User: The target is the human protein Hikeshi. What is its binding site like?

Target sequence: MFGCLVAGRLVQTAAQQVAEDKFVFDLPDYESINHVVVFMLGTIPFPEGMGGSVYFSYPDSNGMPVWQLLGFVTNGKPSAIFKISGLKSGEGSQHPFGAMNIVRTPSVAQIGISVELLDSMAQQTPVGNAAVSSVDSFTQFTQKMLDNFYNFASSFAVSQAQMTPSPSEMFIPANVVLKWYENFQRRLAQNPLFW

Starting minibinder: TPYAKAMLLRWKAILYRKQGDLEKAIEKLEEALRLNPKDPYAYLSLGKIYERKGELEKAKEAFERAIEINPDSPLAWYMLARLYEEEGDTEEALKELEEAYELAPENEEIKKELERLEK

Backbone model:
Amino acid sequence: MFGCLVAGRLVQTAAQQVAEDKFVFDLPDYESINHVVVFMLGTIPFPEGMGGSVYFSYPDSNGMPVWQLLGFVTNGKPSAIFKISGLKSGEGSQHPFGAMNIVRTPSVAQIGISVELLDSMAQQTPVGNAAVSSVDSFTQFTQKMLDNFYNFASSFAVSQAQMTPSPSEMFIPANVVLKWYENFQRRLAQNPLFW
Amino acid sequence: TPYAKAMLLRWKAILYRKQGDLEKAIEKLEEALRLNPKDPYAYLSLGKIYERKGELEKAKEAFERAIEINPDSPLAWYMLARLYEEEGDTEEALKELEEAYELAPENEEIKKELERLEK
């Protein structure tokens, strides 16, 4: 369904489903994270007229969750990079995760994805500085790298019923990440600007 | 797969529910449950639809089935507590809400309702 990637960490593809329309990824050691990538696995698109609102949650000084709207993913834009380094002391946003909050440890942040009507999403305003809007070569390269990874990995996605005793999880065969890395390195070595 | 098809049907039911077409939403959820009879999120969706229609006994039954399948879902317990409160059964509402609180003690909405009912 969804993936979450932090630079230097393994990609997460097994979101915790917390409601019929809400999914969560845990981000341990969140204070070391500057950017997070949220993307759709290609096997289950949003229904027409729907998309995903993406939130970042961290515990405040009292251990209470503060939720902030980062932005959106849609069938037309199935991946996005969000900057979270400046959000770890900001104001909270309106959010739909109230009744389905998850018990969390104080050092773990979360990425929440809420499946919503596109019209409702148009009424929402992401927190400032969350969306990566600069025409930065590194940001564009990272986005294109993640689009490439998304397309490659999604062709190998399997249902949770096929691979695991936990049917709400999706898995990727272990060698898919290595094959992607080797292919991306080869293409980059042939053309450093192929992205 | 039957799982992927059931999930797409459940998402389509969410779309219909948010658009206010509750009958089509029920139809899609019943289709999803034929493919995946133990989908707690399909029952959660049904419960929300029946509550919105004012069919409180059907709503309660749906949330109870969601709890049977996944007792670790604070949302299902919370929704059931709301139904008992709506029926005036404060004692049972507190029991269900305490279950939701134990599962999600950081939830502001659950905490607020628990405090309100305990007064």
């Amino acid at each position: 369904m969804f993936g979450c990637l932090v630079a230097g960490r393994l990609v997460q593809t097994a979101a915790q489903q917390v409601a019929e329309d809400k999914f969560v990824f845990d981000l341990p050691d969140y204070e070391s994270i500057n950017h997070v990538v949220v993307f759709m696995l290609g096997t289950i698109p949003f229904p027409e007229g729907m998309g995903g609102s993406v939130y970042f949650s961290y515990p405040d000084s009292n251990g209470m969750p503060v939720w902030q709207l980062l932005g959106f993913v849609t069938n037309g834009k199935p991946s996005a990079i969000f900057k979270i380094s400046g959000l770890k002391s900001g104001e909270g946003s309106q959010h739909p995760f109230g009744a389905m909050n998850i018990v969390r440890t104080p050092s773990v942040a979360q990425i929440g994805i809420s499946v919503e009507l596109l019209d409702s999403m148009a009424q929402q305003t992401p927190v400032g500085n969350a969306a990566v809007s600069s025409v930065d070569s590194f940001t564009q390269f990272t986005q294109k790298m993640l689009d490439n990874f998304y397309n490659f990995a999604s062709s190998f996605a399997v249902s949770q019923a096929q691979m695991t005793p936990s049917p709400s999880e999706m898995f990727i065969p272990a060698n898919v990440v290595l094959k992607w890395y080797e292919n991306f390195q080869r293409r980059l070595a042939q053309n450093p600007l192929f992205w | 797969t039957p799982y992927a098809k059931a999930m797409l049907l459940r998402w389509k039911a969410i779309l219909y529910r948010k658009q206010g077409d509750l009958e089509k939403a029920i139809e899609k959820l019943e289709e999803a449950l034929r493919l995946n009879p133990k989908d707690p999120y399909a029952y959660l969706s049904l419960g929300k639809i029946y509550e919105r229609k004012g069919e409180l006994e059907k709503a309660k039954e749906a949330f109870e089935r969601a709890i049977e399948i996944n007792p670790d879902s604070p949302l299902a317990w919370y929704m059931l507590a709301r139904l008992y409160e709506e029926e005036g059964d404060t004692e049972e509402a507190l029991k269900e809400l305490e279950e939701a609180y134990e599962l999600a003690p950081e939830n502001e909405e659950i905490k607020k309702e628990l405090e309100r009912l305990e007064k």

Model: The site combines strands and loops. Target M1, F2, F23, I44, F46, P47 and V115 form a hydrophobic patch beside acidic E20 and D21. The binder's first helix lies against both, and later helices add contacts. All structures and binding changes here are computed predictions, not measurements. Each trial mutates the current lead, initially the starting binder.

User: What's the effect of E51->K, L97->Y and A104->D on binding? None of the original residues steadily touches the target.

Model: Negative, by prediction. The mutant has no reliable placement, so contacts can't explain why.

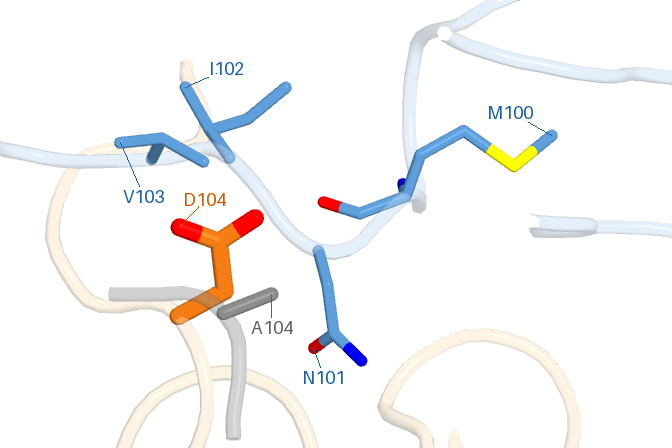
A104->D near target M100 to V103, with the old side chain gray, the new one orange and target residues blue. In every panel, a dashed line is a polar contact in that particular model; the description keeps to bonds found in a majority of the models.

User: Tell me if L44->N with E51->Y compromises binding. Both sit in helix 3 without stable target contacts.

Model: Yes, predicted binding is compromised, and the binding geometry is uncertain. Asparagine suits helices less than leucine, which may contribute.

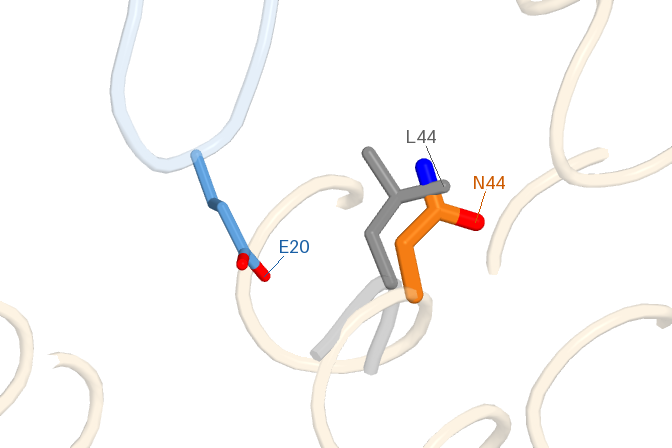
L44->N near target E20.

User: Any binding benefit from K18->I with Y41->L?

Model: Binder K18, in helix 1, forms a salt bridge with target D21 and rests against target M50 and L117. Binder Y41, in helix 3, hydrogen-bonds to the target's Q17 backbone and contacts its A19 and E20. Replacing them is a predicted liability. No dependable pose emerges, but neither new side chain can make those polar bonds, a plausible cause.

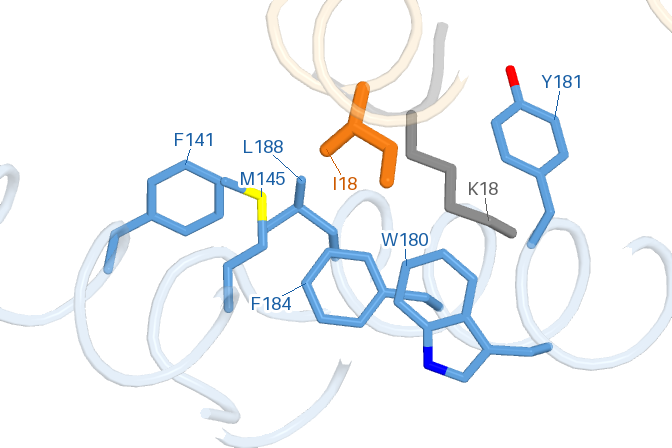
K18->I, with the old binder overlaid on the new pose, near target F141, W180 and F184.

User: Should I expect L75->M with A104->T to leave binding intact, or change it?

Model: Binder L75, in helix 5, contacts target A19 and M100, while binder A104 has no regular partner. Expect binding to stay about the same. Methionine preserves hydrophobic character, though the pose is too uncertain to confirm similar packing. The starting binder remains the current lead.

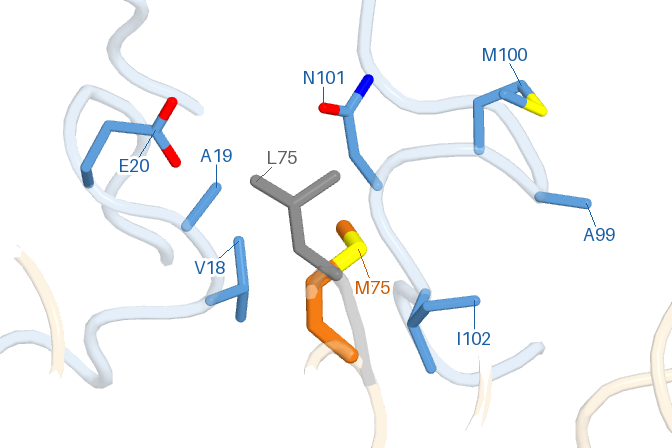
L75->M near target A19 and M100.

User: Explain what E51->K with M79->R does to binding. The originals, in helices 3 and 5, make no lasting target contact.

Model: The pair enhances predicted binding and enters the current lead. Binder R79 forms a salt bridge with target E20, while binder K51 stays unengaged. Charge pairing may explain the gain, although binder R17 and K18 lose their salt bridges and neither mutation is tested alone.

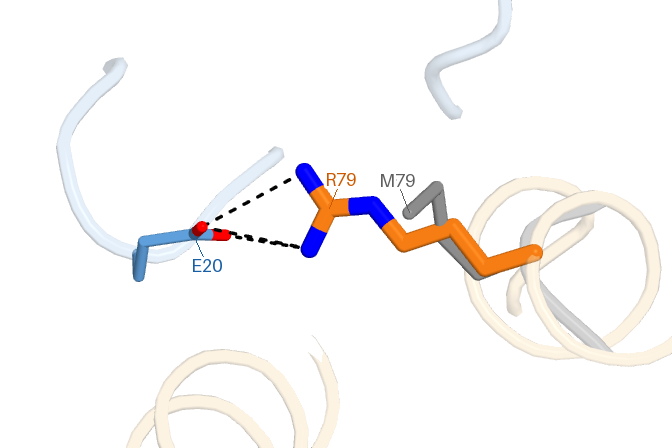
M79->R near target E20.

User: Can I order L15->F, L44->K, R79->H, L103->E and N107->I without worrying about losing binding?

Model: Binder L15 contacts target M50, binder L44 grazes target E20, and binder R79 pairs with that glutamate. Binder N107 hydrogen-bonds to the target's G98 backbone, while binder L103 has no steady partner. No, predicted binding drops sharply, with no trustworthy pose. Losing the salt bridge and hydrogen bond could matter, but the mutations' effects can't be separated.

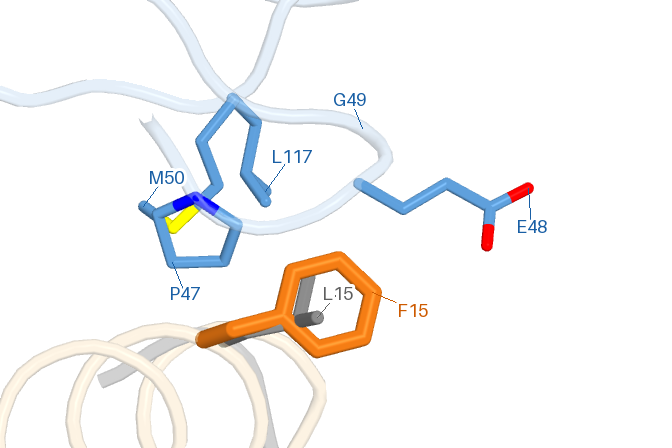
L15->F near target P47, M50 and L117.

User: What's the effect of A4->V, K5->R, L8->M, K12->R and Q19->R, all in helix 1?

Model: Binder L8 leans on target I44, which binder A4 only brushes. Binder K12 grazes target P47, and the other two lack steady contacts. The predicted effect is positive, and all five carry forward. Binder V4 now packs against target I44 while binder M8 eases away, and binder R19 skims target E48, G49 and L117. Valine's extra bulk may suit the patch's edge, but the gain belongs to the set.

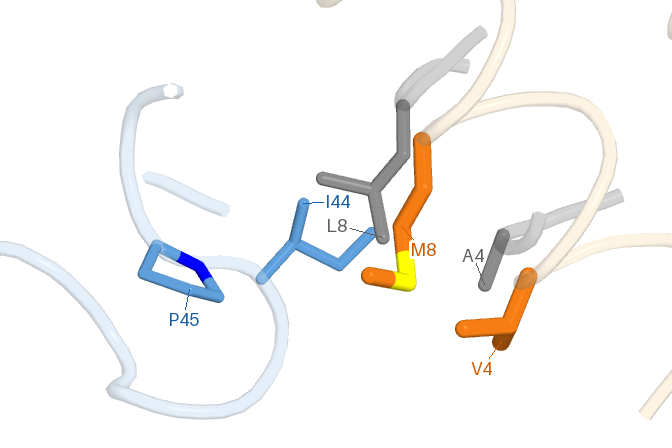
L8->M and A4->V near target I44 and P45.

User: Tell me if S73->T, A104->D and E106->Y compromise binding.

Model: All lie in loops. Binder S73 is unengaged, binder A104 brushes target I102, and binder E106 skims target M64, V103 and R104. Yes, modelled binding is compromised. Binder T73 and Y106 reach target N101 and P106 respectively, but binder R79 loses target E20, binder M7 loses target I44, and binder E108 loses target M64. The new contacts apparently don't repay those losses.

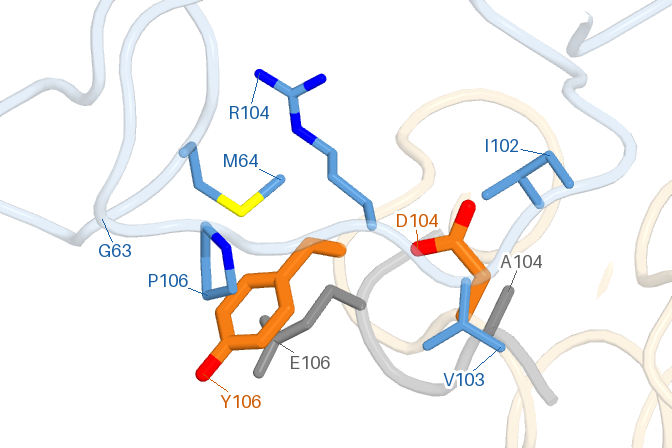
E106->Y and A104->D near target M64, I102, R104 and P106.

User: Any binding benefit from V4->I with M7->F? Both originals contact target I44, and binder M7 also meets target M1.

Model: No predicted benefit or harm, so the current lead stands. Binder F7 keeps the same partners, while binder I4 only grazes target I44. These positions seem to tolerate other hydrophobic side chains, and polar contacts gained elsewhere bring no net advantage.

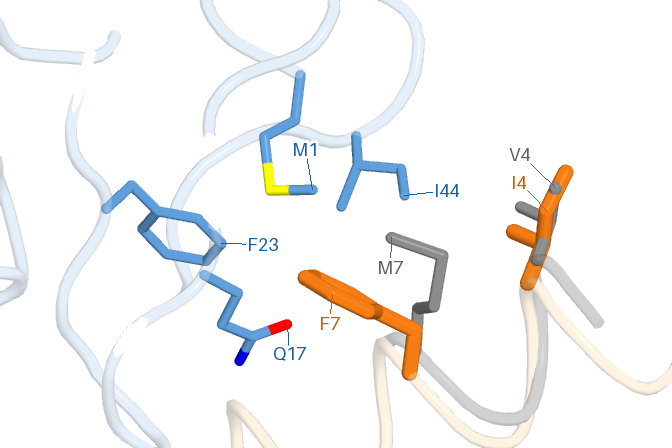
M7->F and V4->I near target M1, F23 and I44.

User: Should I expect S45->N, K51->R and E86->R to leave binding intact? Of these residues in helices 3 and 5, only binder S45 touches the target, lightly, at its E20.

Model: Expect a large change for the worse. The binder can't be placed reliably, and the sparse original contacts don't explain the drop.

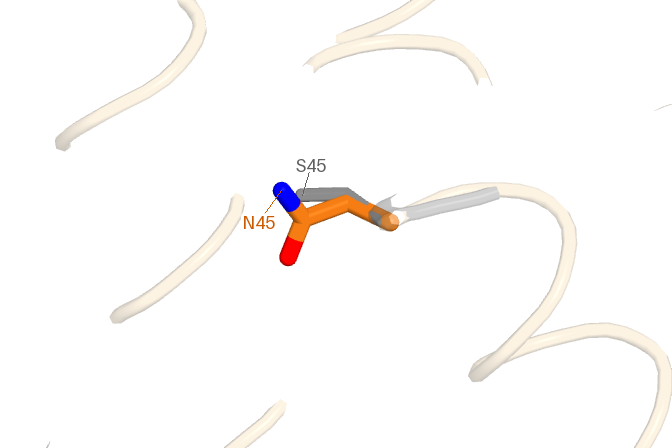
S45->N, with the old binder overlaid on the new pose and no target residue near enough to draw.

User: Explain what K18->R with E108->L does to binding.

Model: In the current lead, binder K18 pairs with target D21 and contacts target M50 and L117. Binder E108, in helix 7, rests on target M64. The mutations impair predicted binding. Binder L108 keeps its partner. Binder R18 retains the salt bridge and hydrogen-bonds to the target's V115 backbone, but leaves target M50 and approaches target K22. Repulsion between those positive charges may hurt, as may the loss of binder R79's salt bridge.

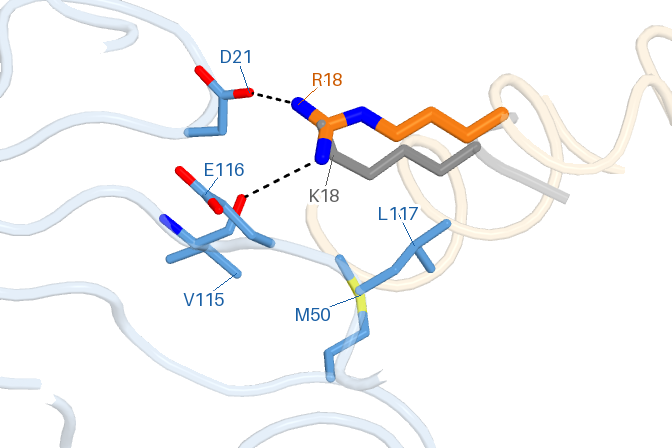
K18->R near target D21, V115 and L117.

User: Can I order W11->N with R19->H without worrying about losing binding?

Model: Binder W11, in helix 1, nestles among target M1, F2, F23, F46, P47 and V115, while binder R19 skims target E48, G49 and L117. No, computed binding falls steeply, leaving no credible pose. Small, polar asparagine probably can't replace tryptophan's broad ring in this hydrophobic patch, though the histidine may contribute too.

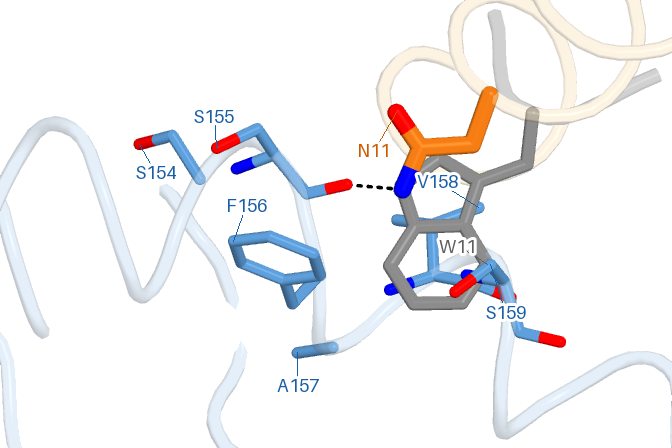
W11->N, with the old binder overlaid on the new pose, near target S154 to S159.

User: What's the effect of R10->M with S45->N? Both originals lightly touch target E20, and binder R10 also brushes target Q17.

Model: Positive, by prediction, and both join the current lead. They keep the same light contacts, while binder Y41 gains packing against target V18, perhaps reflecting a closer fit. S45->N also appears in an earlier, much poorer trial, so asparagine alone can't take the credit.

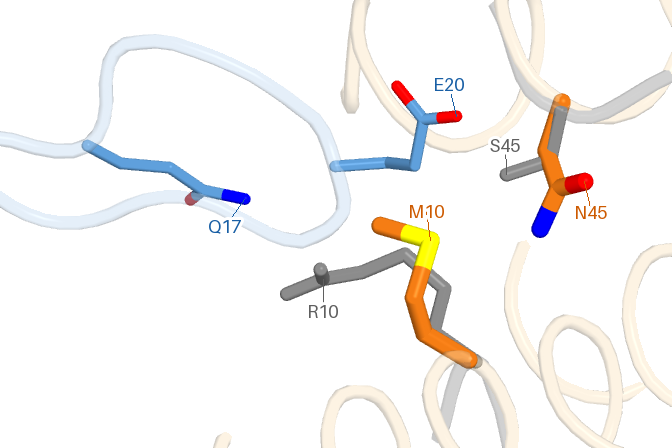
R10->M and S45->N, with the old binder overlaid on the new pose, near target Q17 and E20.

User: Tell me if A6->V with M10->L compromises binding. In helix 1, binder A6 is unengaged and binder M10 grazes target Q17 and E20.

Model: Yes, predicted binding suffers. Neither new residue steadily touches the target, although binder Y3 and D72 gain contacts. Branched side chains might seat this helix differently, but the contacts offer no clear explanation.

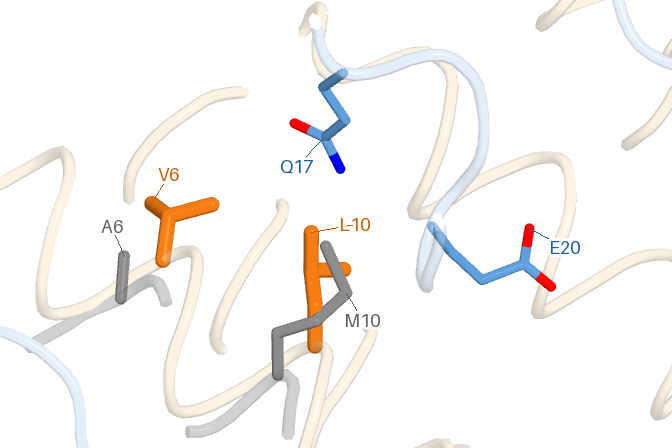
M10->L and A6->V near target Q17 and E20.

User: Any binding benefit from L44->M, E55->K and S73->D? Binder L44 brushes target E20, and the two loop residues have no stable partners.

Model: None, the set is a predicted liability. No new residue holds a target contact, and losing one faint touch hardly explains the decline.

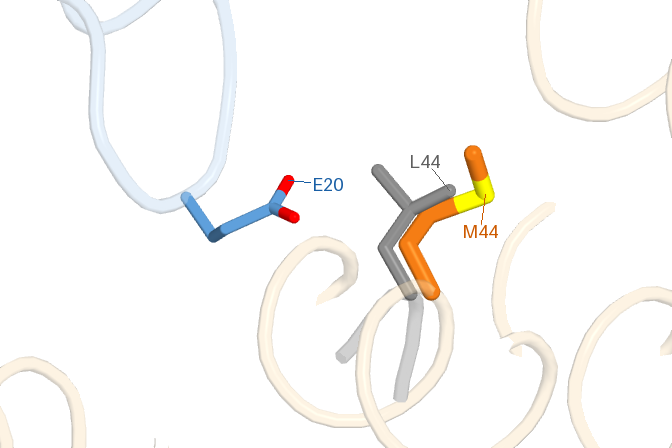
L44->M near target E20.

User: Which design is best overall, and what does this target want from a binder?

Model: The best carries A4->V, K5->R, L8->M, R10->M, K12->R, Q19->R, S45->N, E51->K and M79->R. Its predicted binding is far better than the starting binder's, with moderate confidence in the interface.

Final sequence: TPYVRAMMLMWRAILYRKRGDLEKAIEKLEEALRLNPKDPYAYLNLGKIYKRKGELEKAKEAFERAIEINPDSPLAWYRLARLYEEEGDTEEALKELEEAYELAPENEEIKKELERLEK

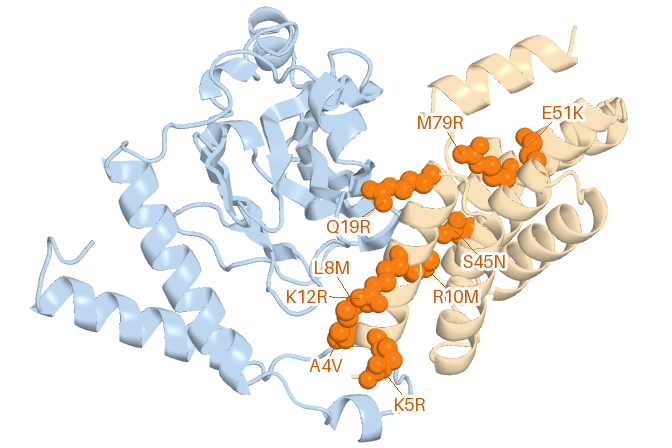
The final complex, with the target pale blue, the binder pale orange and side chains that differ from the start as orange spheres.

The predictions favor a large aromatic at binder position 11 in the hydrophobic patch, flanked by nonpolar side chains: binder V4 and M7 against target I44, and binder L15 against target M50. Binder Y41 supplies both a ring for packing and a hydrogen bond to the target's Q17 backbone, while binder L75 covers target A19.

They also favor positive charge around target E20. Binder R17 and K48 provide it in the final model, where binder R79's earlier salt bridge is no longer among the main contacts. At binder position 18, which rests on target L117, lysine fares better than the combinations containing isoleucine or arginine.

Since mutations come in groups, the cautions are inferences: avoid a small polar residue at binder position 11, stripping the polar groups from binder K18 and Y41, crowding target K22 with positive charge, or trading central contacts for peripheral loop packing.